# Residue replacements in a nanobody against SepF

The target was cell division protein SepF from a Candidatus Aenigmatarchaeota archaeon.

Target sequence: MGIFDVFKGKKSSEDSVEFPEEEKTKERMHIRIESIGGLGDVERVASYVKQGNIILIKVKDLQKNDVGLFQTCLQKMKRLTTQFNWDMVALPEGYVLVTPSFARIERPEE

Starting nanobody: EVQLVESGGGLVQAGGSLRLSCVASGITISNHFMAWYRQPPGNERDWVATIYESKTAYADSVKGRFTVSRDNAKNTLYLQMNSLEPEDTATYYCWDFYYDIWGQGTLVTVSS

Backbone model:
């Protein structure tokens, strides 16, 4: 038991355990809650959506603090949604929901 | 139902002025993040100006010449366009972020 743990790390092993190469038989889909403060955050959020995550973005602070920067971020987000066939909708209380191409946001009737 | 209807476009000589209106119905727009966009002939829709509460932002190409404002009593968004240039020729659209809706547009043609 201890020898394999020594090969795999610096730990002075008290327990001799193989590092689990536990096979992920199924991963849960993730819904991530994020905030954006600029274009770098849009890139980060985009990478999460590319990985199949649904992203709930808090935008109220950016809207309030820098309308122009939020407009720039919004333009980039809209371009990405078109490019990758994502979906995006504004929600109450200053949130934006972005979903990958396999998920569609149903809009309420007006 | 929620609608945005633009008006005030037309033919104007370079150096002239126009004021565009966007009348909202079905919602009160006083606190909304809203914007003007324009689509020049044969080109993509470009951002022009944004308003949120009392704050505004402008594309570099229109700063100092265009002013976005809102009249709460008339539930109307405005775009005052001064010192117009032929490059300002486009169909101008009003957009509401919350509802993700657009008006039908109003054509502005600036002749040299």
């Amino acid at each position: 038991m201890g020898i394999f743990d020594v090969f795999k790390g610096k730990k002075s092993s008290e327990d001799s355990v193989e590092f689990p190469e536990e096979e992920k038989t199924k991963e849960r889909m993730h819904i991530r809650i994020e905030s954006i403060g600029g274009l770098g955050d849009v890139e980060r959020v985009a990478s999460y959506v590319k990985q199949g995550n649904i992203i709930l973005i808090k935008v109220k602070d950016l809207q309030k603090n820098d309308v122009g920067l939020f407009q720039t971020c919004l333009q980039k987000m809209k371009r990405l949604t078109t490019q990758f066939n994502w979906d995006m909708v504004a929600l109450p209380e200053g949130y934006v929901l972005v979903t990958p191409s396999f998920a569609r946001i149903e809009r309420p009737e007006e | 139902e929620v609608q945005l209807v633009e008006s005030g476009g037309g033919l104007v000589q370079a150096g002239g002025s126009l004021r565009l209106s966007c009348v909202a119905s079905g919602i009160t727009i006083s606190n909304h993040f809203m914007a003007w966009y324009r689509q020049p002939p044969g080109n993509e829709r470009d951002w022009v100006a944004t308003i949120y509460e009392s704050k505004t932002a402008y594309a570099d190409s229109v700063k100092g010449r265009f002013t976005v404002s809102r009249d709460n009593a008339k539930n109307t968004l405005y775009l005052q366009m001064n010192s117009l240039e032929p490059e300002d020729t486009a169909t101008y659209y009003c957009w509401d972020f919350y509802y993700d809706i657009w008006g039908q547009g109003t054509l502005v043609t600036v002749s040299s």

All structures and binding changes were computed predictions, with nothing measured in the lab.

## CDR3 and the target's strand

Following D100->S in the nanobody (numbered sequentially), the complex was predicted to be more stable. The aspartate had formed a salt bridge with target K78, whereas serine hydrogen-bonded to target R107 and the M88 backbone. The binder also shifted: its F33 left target Q63 and Q71 for A90, and its Y37 moved a hydrogen bond from target Q71 to Q75. A small neutral hydroxyl may have allowed better seating against the strand. This design became the template.

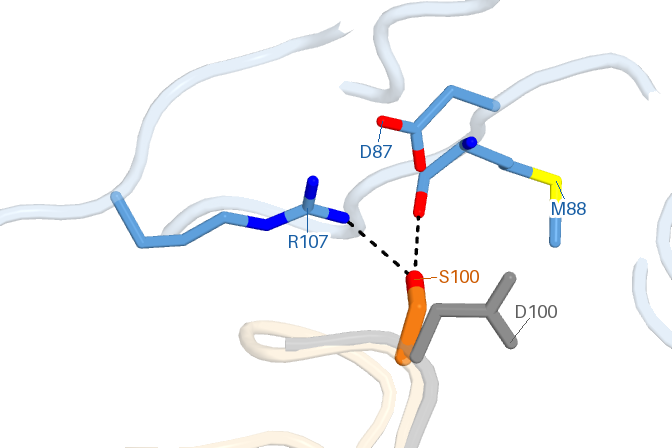
D100->S with the old binder laid onto the new pose, showing the old side chain in gray, the new in orange and target D87, M88 and R107 in blue. These views use one predicted model apiece and draw its polar contacts as dashes; the text counts only contacts that most of the models share.

With A57->V, Y98->K and Y99->N, predicted binding went down sharply. In the template, A57 touched target Q71, Y98 lay against target V89, L91, R107 and P108, and Y99 met target R107 and P108. The variant could not be placed reliably, perhaps because both broad aromatic surfaces were gone.

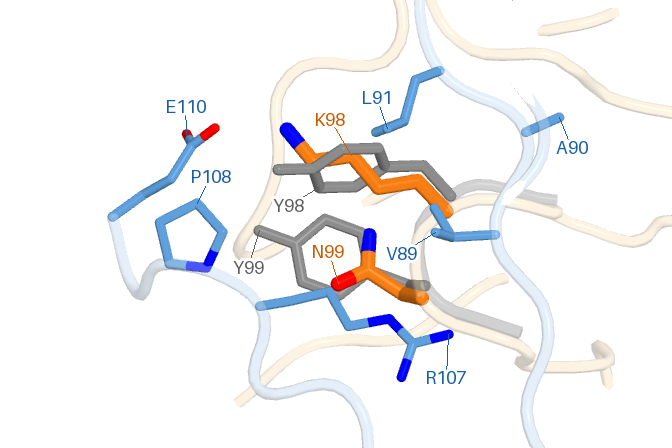
Y98->K and Y99->N laid onto the earlier pose, beside target V89, L91, R107 and P108.

## CDR1, CDR2 and the helical face

In simulations, the T50->E, Y52->N variant bound far less favorably than the template. Binder T50 had hydrogen-bonded to target Q71, and binder Y52 had rested on target Q63 and F70. No convincing arrangement replaced these contacts. Burying a charge and removing a ring could each have contributed.

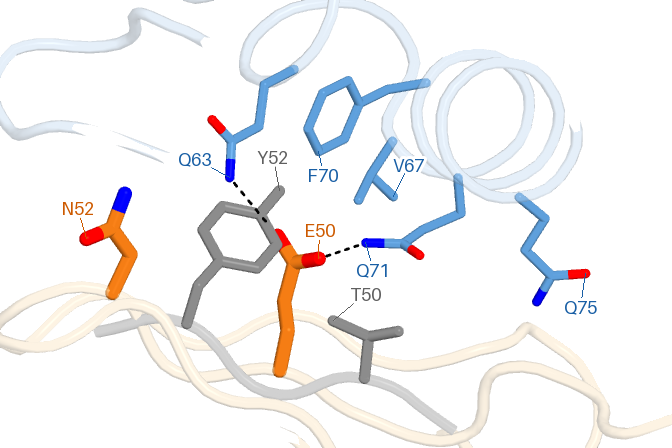
T50->E and Y52->N near target Q63, F70 and Q71.

Once N31->D, F33->Y and Y52->L were introduced, the modelled interaction strengthened greatly. D31 leaned on target P92, which the asparagine had only grazed. Y33 kept the ring contacts with target F70 and A90 and added a hydrogen bond to Q63. L52 covered target Q63 and F70 with less bulk, while binder K55 gained contact with target V67. The added hydroxyl plausibly helped, but no replacement was isolated. All three entered the template.

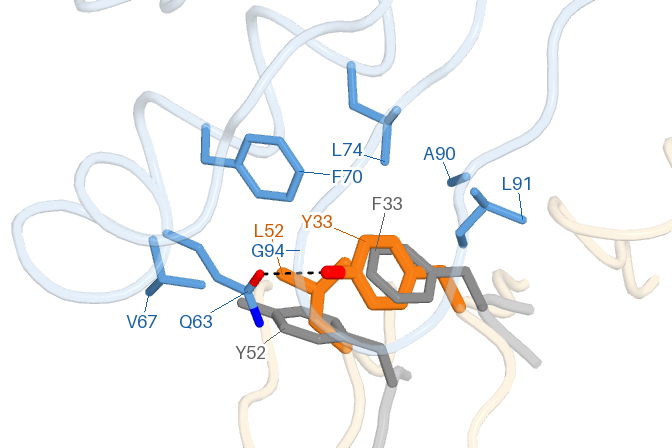
F33->Y and Y52->L among target Q63, F70 and A90.

After D31->Y, A57->S and Y99->I, the computed complex was much less stable and had no dependable geometry. These positions had touched target P92, Q71 and R107, respectively. Isoleucine also lacked a side-chain donor for the hydrogen bond binder Y99 had made to the target P108 backbone, one possible cause among several.

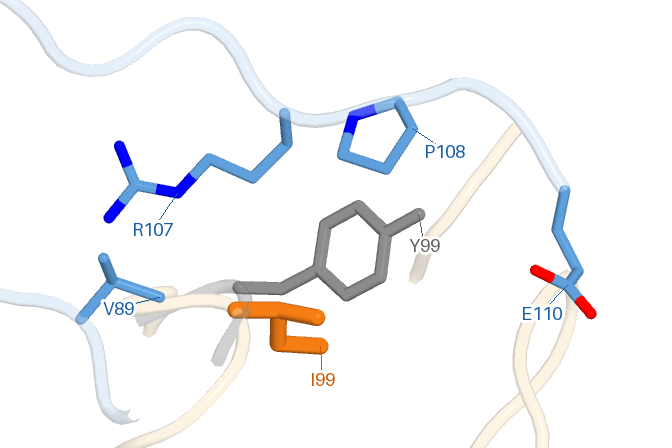
Y99->I beside target R107, P108 and E110.

For L52->H with Y98->G, expected binding fell steeply, and the binder's position became uncertain. Histidine put a polar ring where leucine had met target F70. Glycine removed the side chain spanning target V89, L91, P92, R107 and P108, and probably loosened CDR3 as well.

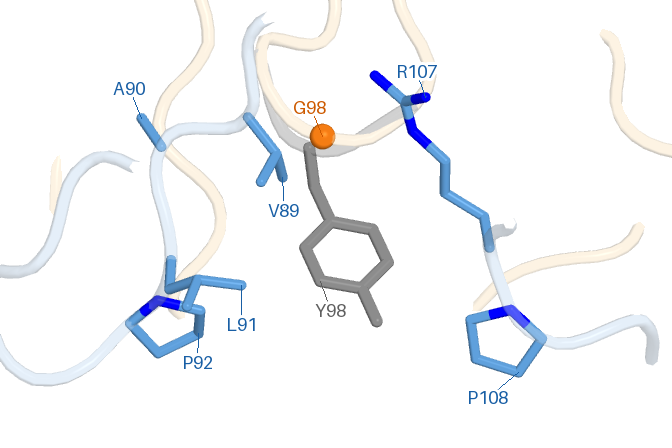
Y98->G laid onto the earlier pose, with target V89, L91, P92 and R107.

The L52->Y variant was predicted to bind far less favorably than the template. Leucine's contacts with target Q63 and F70 gave way to no clear binding mode. Earlier templates had accommodated this very tyrosine, so its effect apparently depended on context. It may have crowded binder Y33, which now reached the same two target residues.

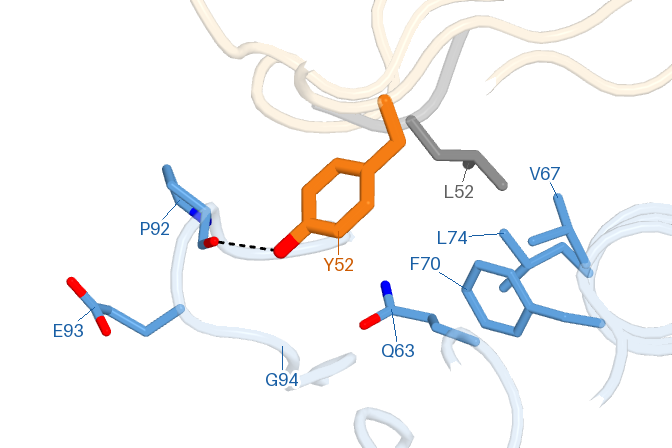
L52->Y near target Q63, V67 and F70.

When L52->F, W95->Q and S100->A went in, the modelled interaction weakened greatly. The binder docked differently, with F52 against target Q63, K64 and V67 and away from F70. Q95 lost tryptophan's contact with target K78, and A100 touched target L91 and P92 in place of serine's hydrogen bonds. The new contacts apparently failed to compensate.

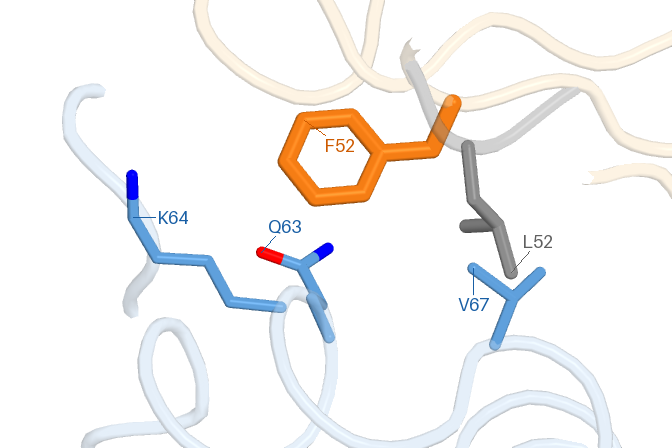
L52->F with the old binder laid onto the new pose, beside target Q63, K64 and V67.

## The aromatic residues and their neighbors

Following L52->M and F97->L, the predicted complex was far less stable, with no trustworthy placement. Binder F97 had sat between target L74 and K78 on the helix and M88 and A90 on the strand, sharing a backbone-to-backbone hydrogen bond with A90. Either a smaller side chain there or a more flexible one at position 52 could have been responsible.

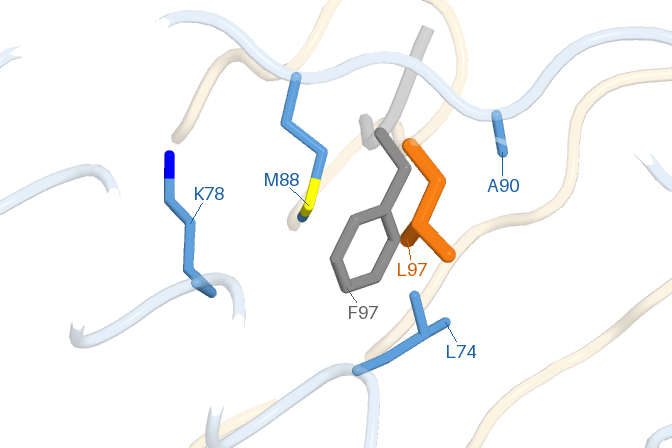
F97->L among target L74, K78, M88 and A90.

With T50->A and Y99->V, computed binding dropped heavily and the docking was unresolved. Alanine removed the hydroxyl facing target Q71, while valine removed the phenol beside target R107 and P108. Their effects could not be separated.

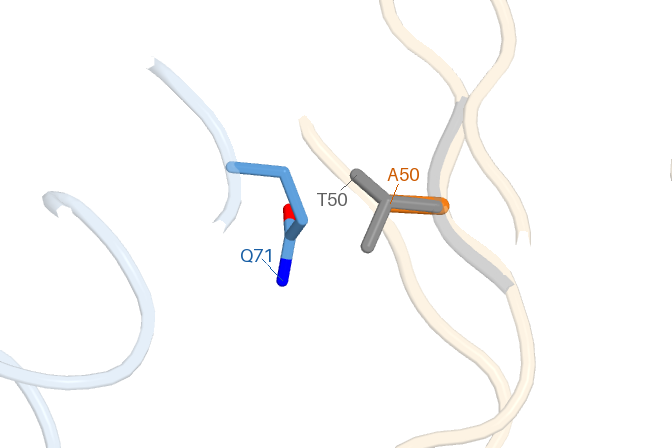
T50->A laid onto the earlier pose, next to target Q71.

Simulated alone, F97->L bound much less favorably than the template. It again yielded no reliable complex, so the earlier methionine was not needed for such a loss. Leucine, though hydrophobic, probably filled the space between target L74 and M88 less well than a flat ring.

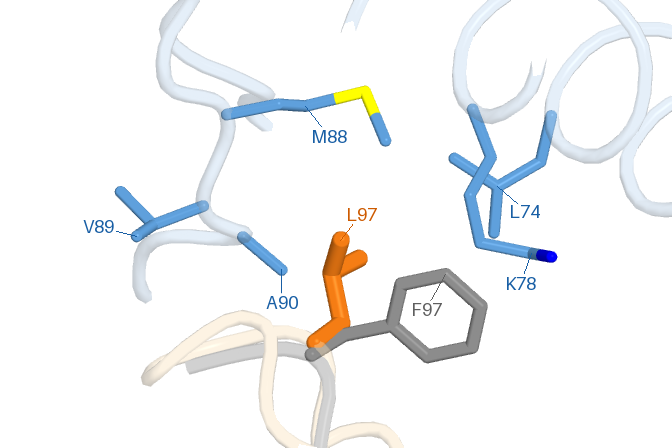
F97->L with target L74, K78, M88, V89 and A90.

Once Y99->F was introduced, the predicted interaction weakened severely, leaving the binder without a settled position. Only a hydroxyl had been removed. This suggested that tyrosine's hydrogen bond to the target P108 backbone mattered, and that a ring available to lie on R107 was not enough.

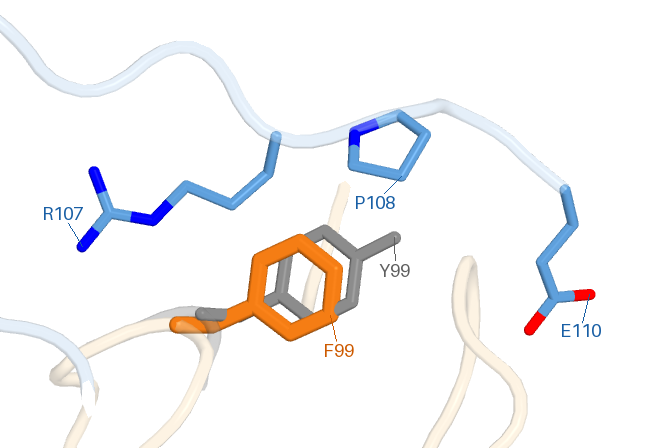
Y99->F beside target R107, P108 and E110.

After D31->F, Y33->D and T56->M, the modelled complex was far less stable and poorly defined. Binder D31 had touched target P92, and binder T56 had only brushed target V67. Exchanging the Y33 ring for a carboxylate beside nonpolar target F70 and A90 seemed the likeliest cause, though it was not tested alone.

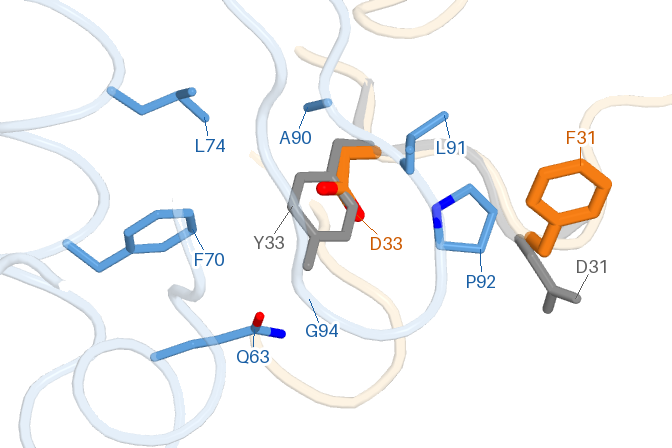
Y33->D and D31->F laid onto the earlier pose, near target Q63, F70, A90 and P92.

For Y98->K alone, predicted binding went down sharply, and no credible arrangement emerged. Tyrosine's hydrogen bond to target R107 used the binder's backbone, which lysine could also have supplied. The loss therefore more likely reflected missing ring contacts with target V89, L91 and P92, or a positive charge near R107.

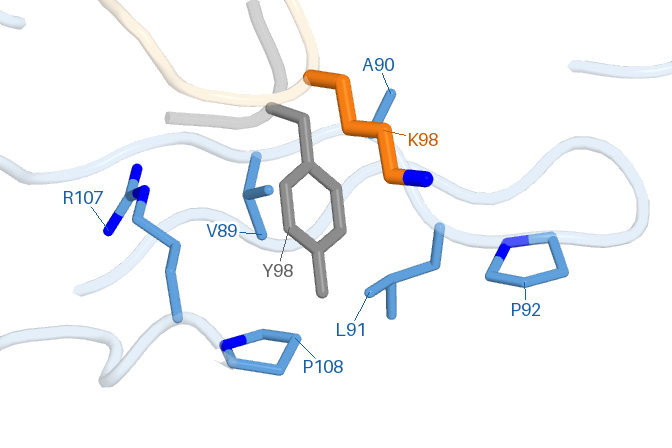
Y98->K among target V89, L91, P92 and R107.

In simulations, the G26->K, K55->Y, F97->I variant bound far less favorably than the template and could not be located with any certainty. Binder G26 had scarcely reached target E110, and binder K55 had rested on target V67. Given the leucine result, losing the F97 ring may have sufficed.

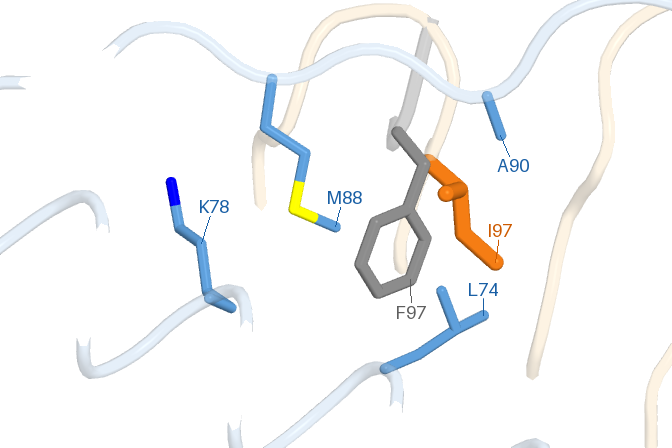
F97->I near target L74, K78, M88 and A90.

## Between the target's helix and strand

With T28->K and T50->L introduced, the predicted interaction strengthened. L50 gave up threonine's hydrogen bond to target Q71 but lay against F70, Q71 and L74. K28 made no lasting contact, whereas the T28 backbone had bonded to target E110. Binder Y33 gained packing against target Q63 and a hydrogen bond to the G94 backbone, while binder W47 and A57 lost contact with target Q75 and Q71, respectively. Better hydrophobic coverage by leucine was a plausible but unisolated explanation. Both replacements joined the template.

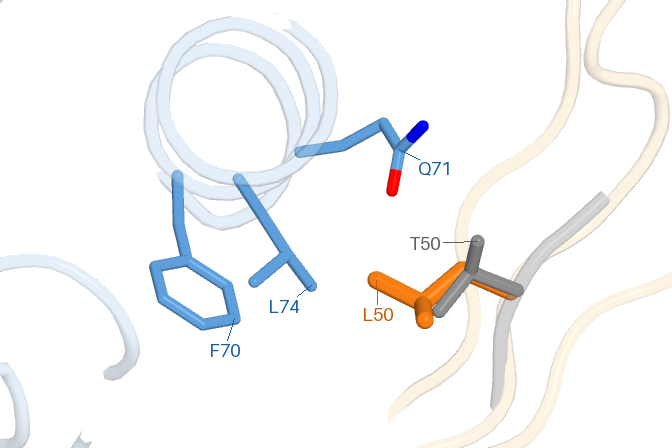
T50->L beside target F70, Q71 and L74.

Following F97->M, the computed complex was much less stable. Methionine still touched target L74, M88 and A90 and reached V96, but lost K78 and the backbone hydrogen bond with A90. Binder Y33 also lost its bond to target G94, and binder Y98 left target V89. The rigid ring may have held the surrounding contacts in register.

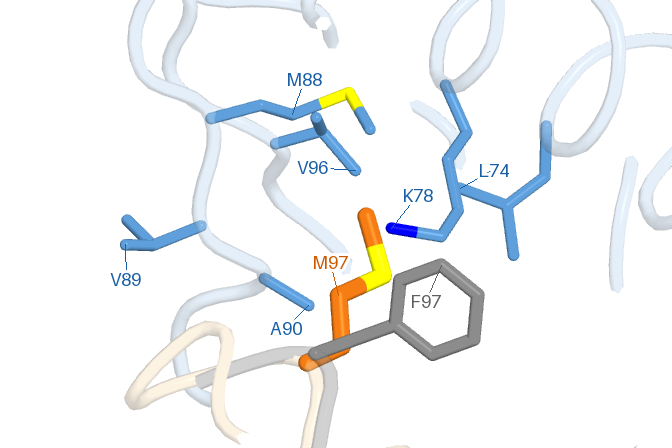
F97->M among target L74, K78, M88, A90 and V96.

With Y98->I, expected binding fell steeply. Tyrosine had stretched from target V89, L91 and P92 to R107 and P108, whereas the variant had no well-defined fit. Since uncharged isoleucine fared poorly as lysine had, loss of the broad ring was the simplest shared explanation.

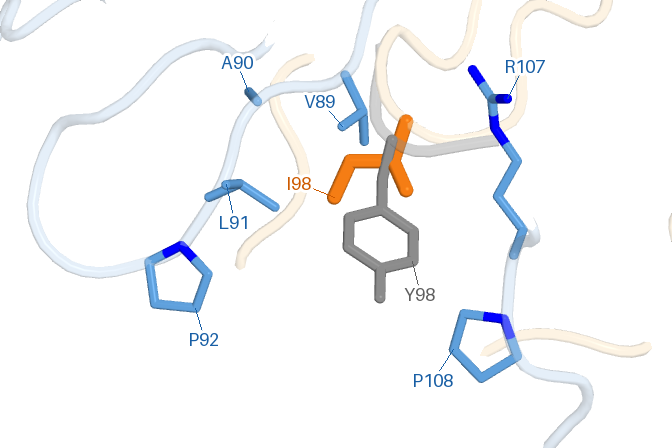
Y98->I near target V89, L91, P92, R107 and P108.

## The whole interface

The best design carried T28->K, N31->D, F33->Y, T50->L, Y52->L and D100->S, and was predicted to bind far better than the starting nanobody.

Its sequence: EVQLVESGGGLVQAGGSLRLSCVASGIKISDHYMAWYRQPPGNERDWVALILESKTAYADSVKGRFTVSRDNAKNTLYLQMNSLEPEDTATYYCWDFYYSIWGQGTLVTVSS

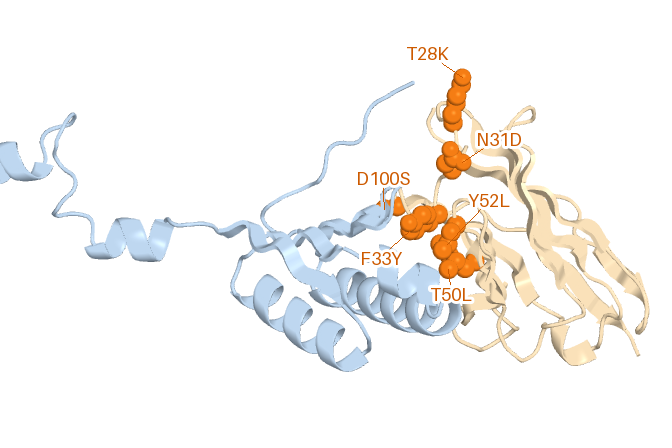
The final complex, with the target in pale blue, the binder in pale orange and side chains that differ from the start as orange spheres.

The predictions favored an aromatic CDR3: F97 between the target's helix and strand, Y98 across target V89, L91 and P92, and Y99 with its hydroxyl available to the target P108 backbone. Beside them, small polar S100 was preferred to aspartate, even at the cost of a salt bridge. Around target F70, the favored combination was binder Y33, offering both a ring and hydrogen bonds, with medium-sized hydrophobic leucines at 50 and 52, although each arrived alongside other replacements.

The clearest things to avoid were nonaromatic side chains at binder positions 97 and 98, removal of the hydroxyl at 99, and tyrosine at 52 once D31 and Y33 were present. Acidic residues at 33 or 50 also looked unfavorable, on the weaker evidence of combined replacements.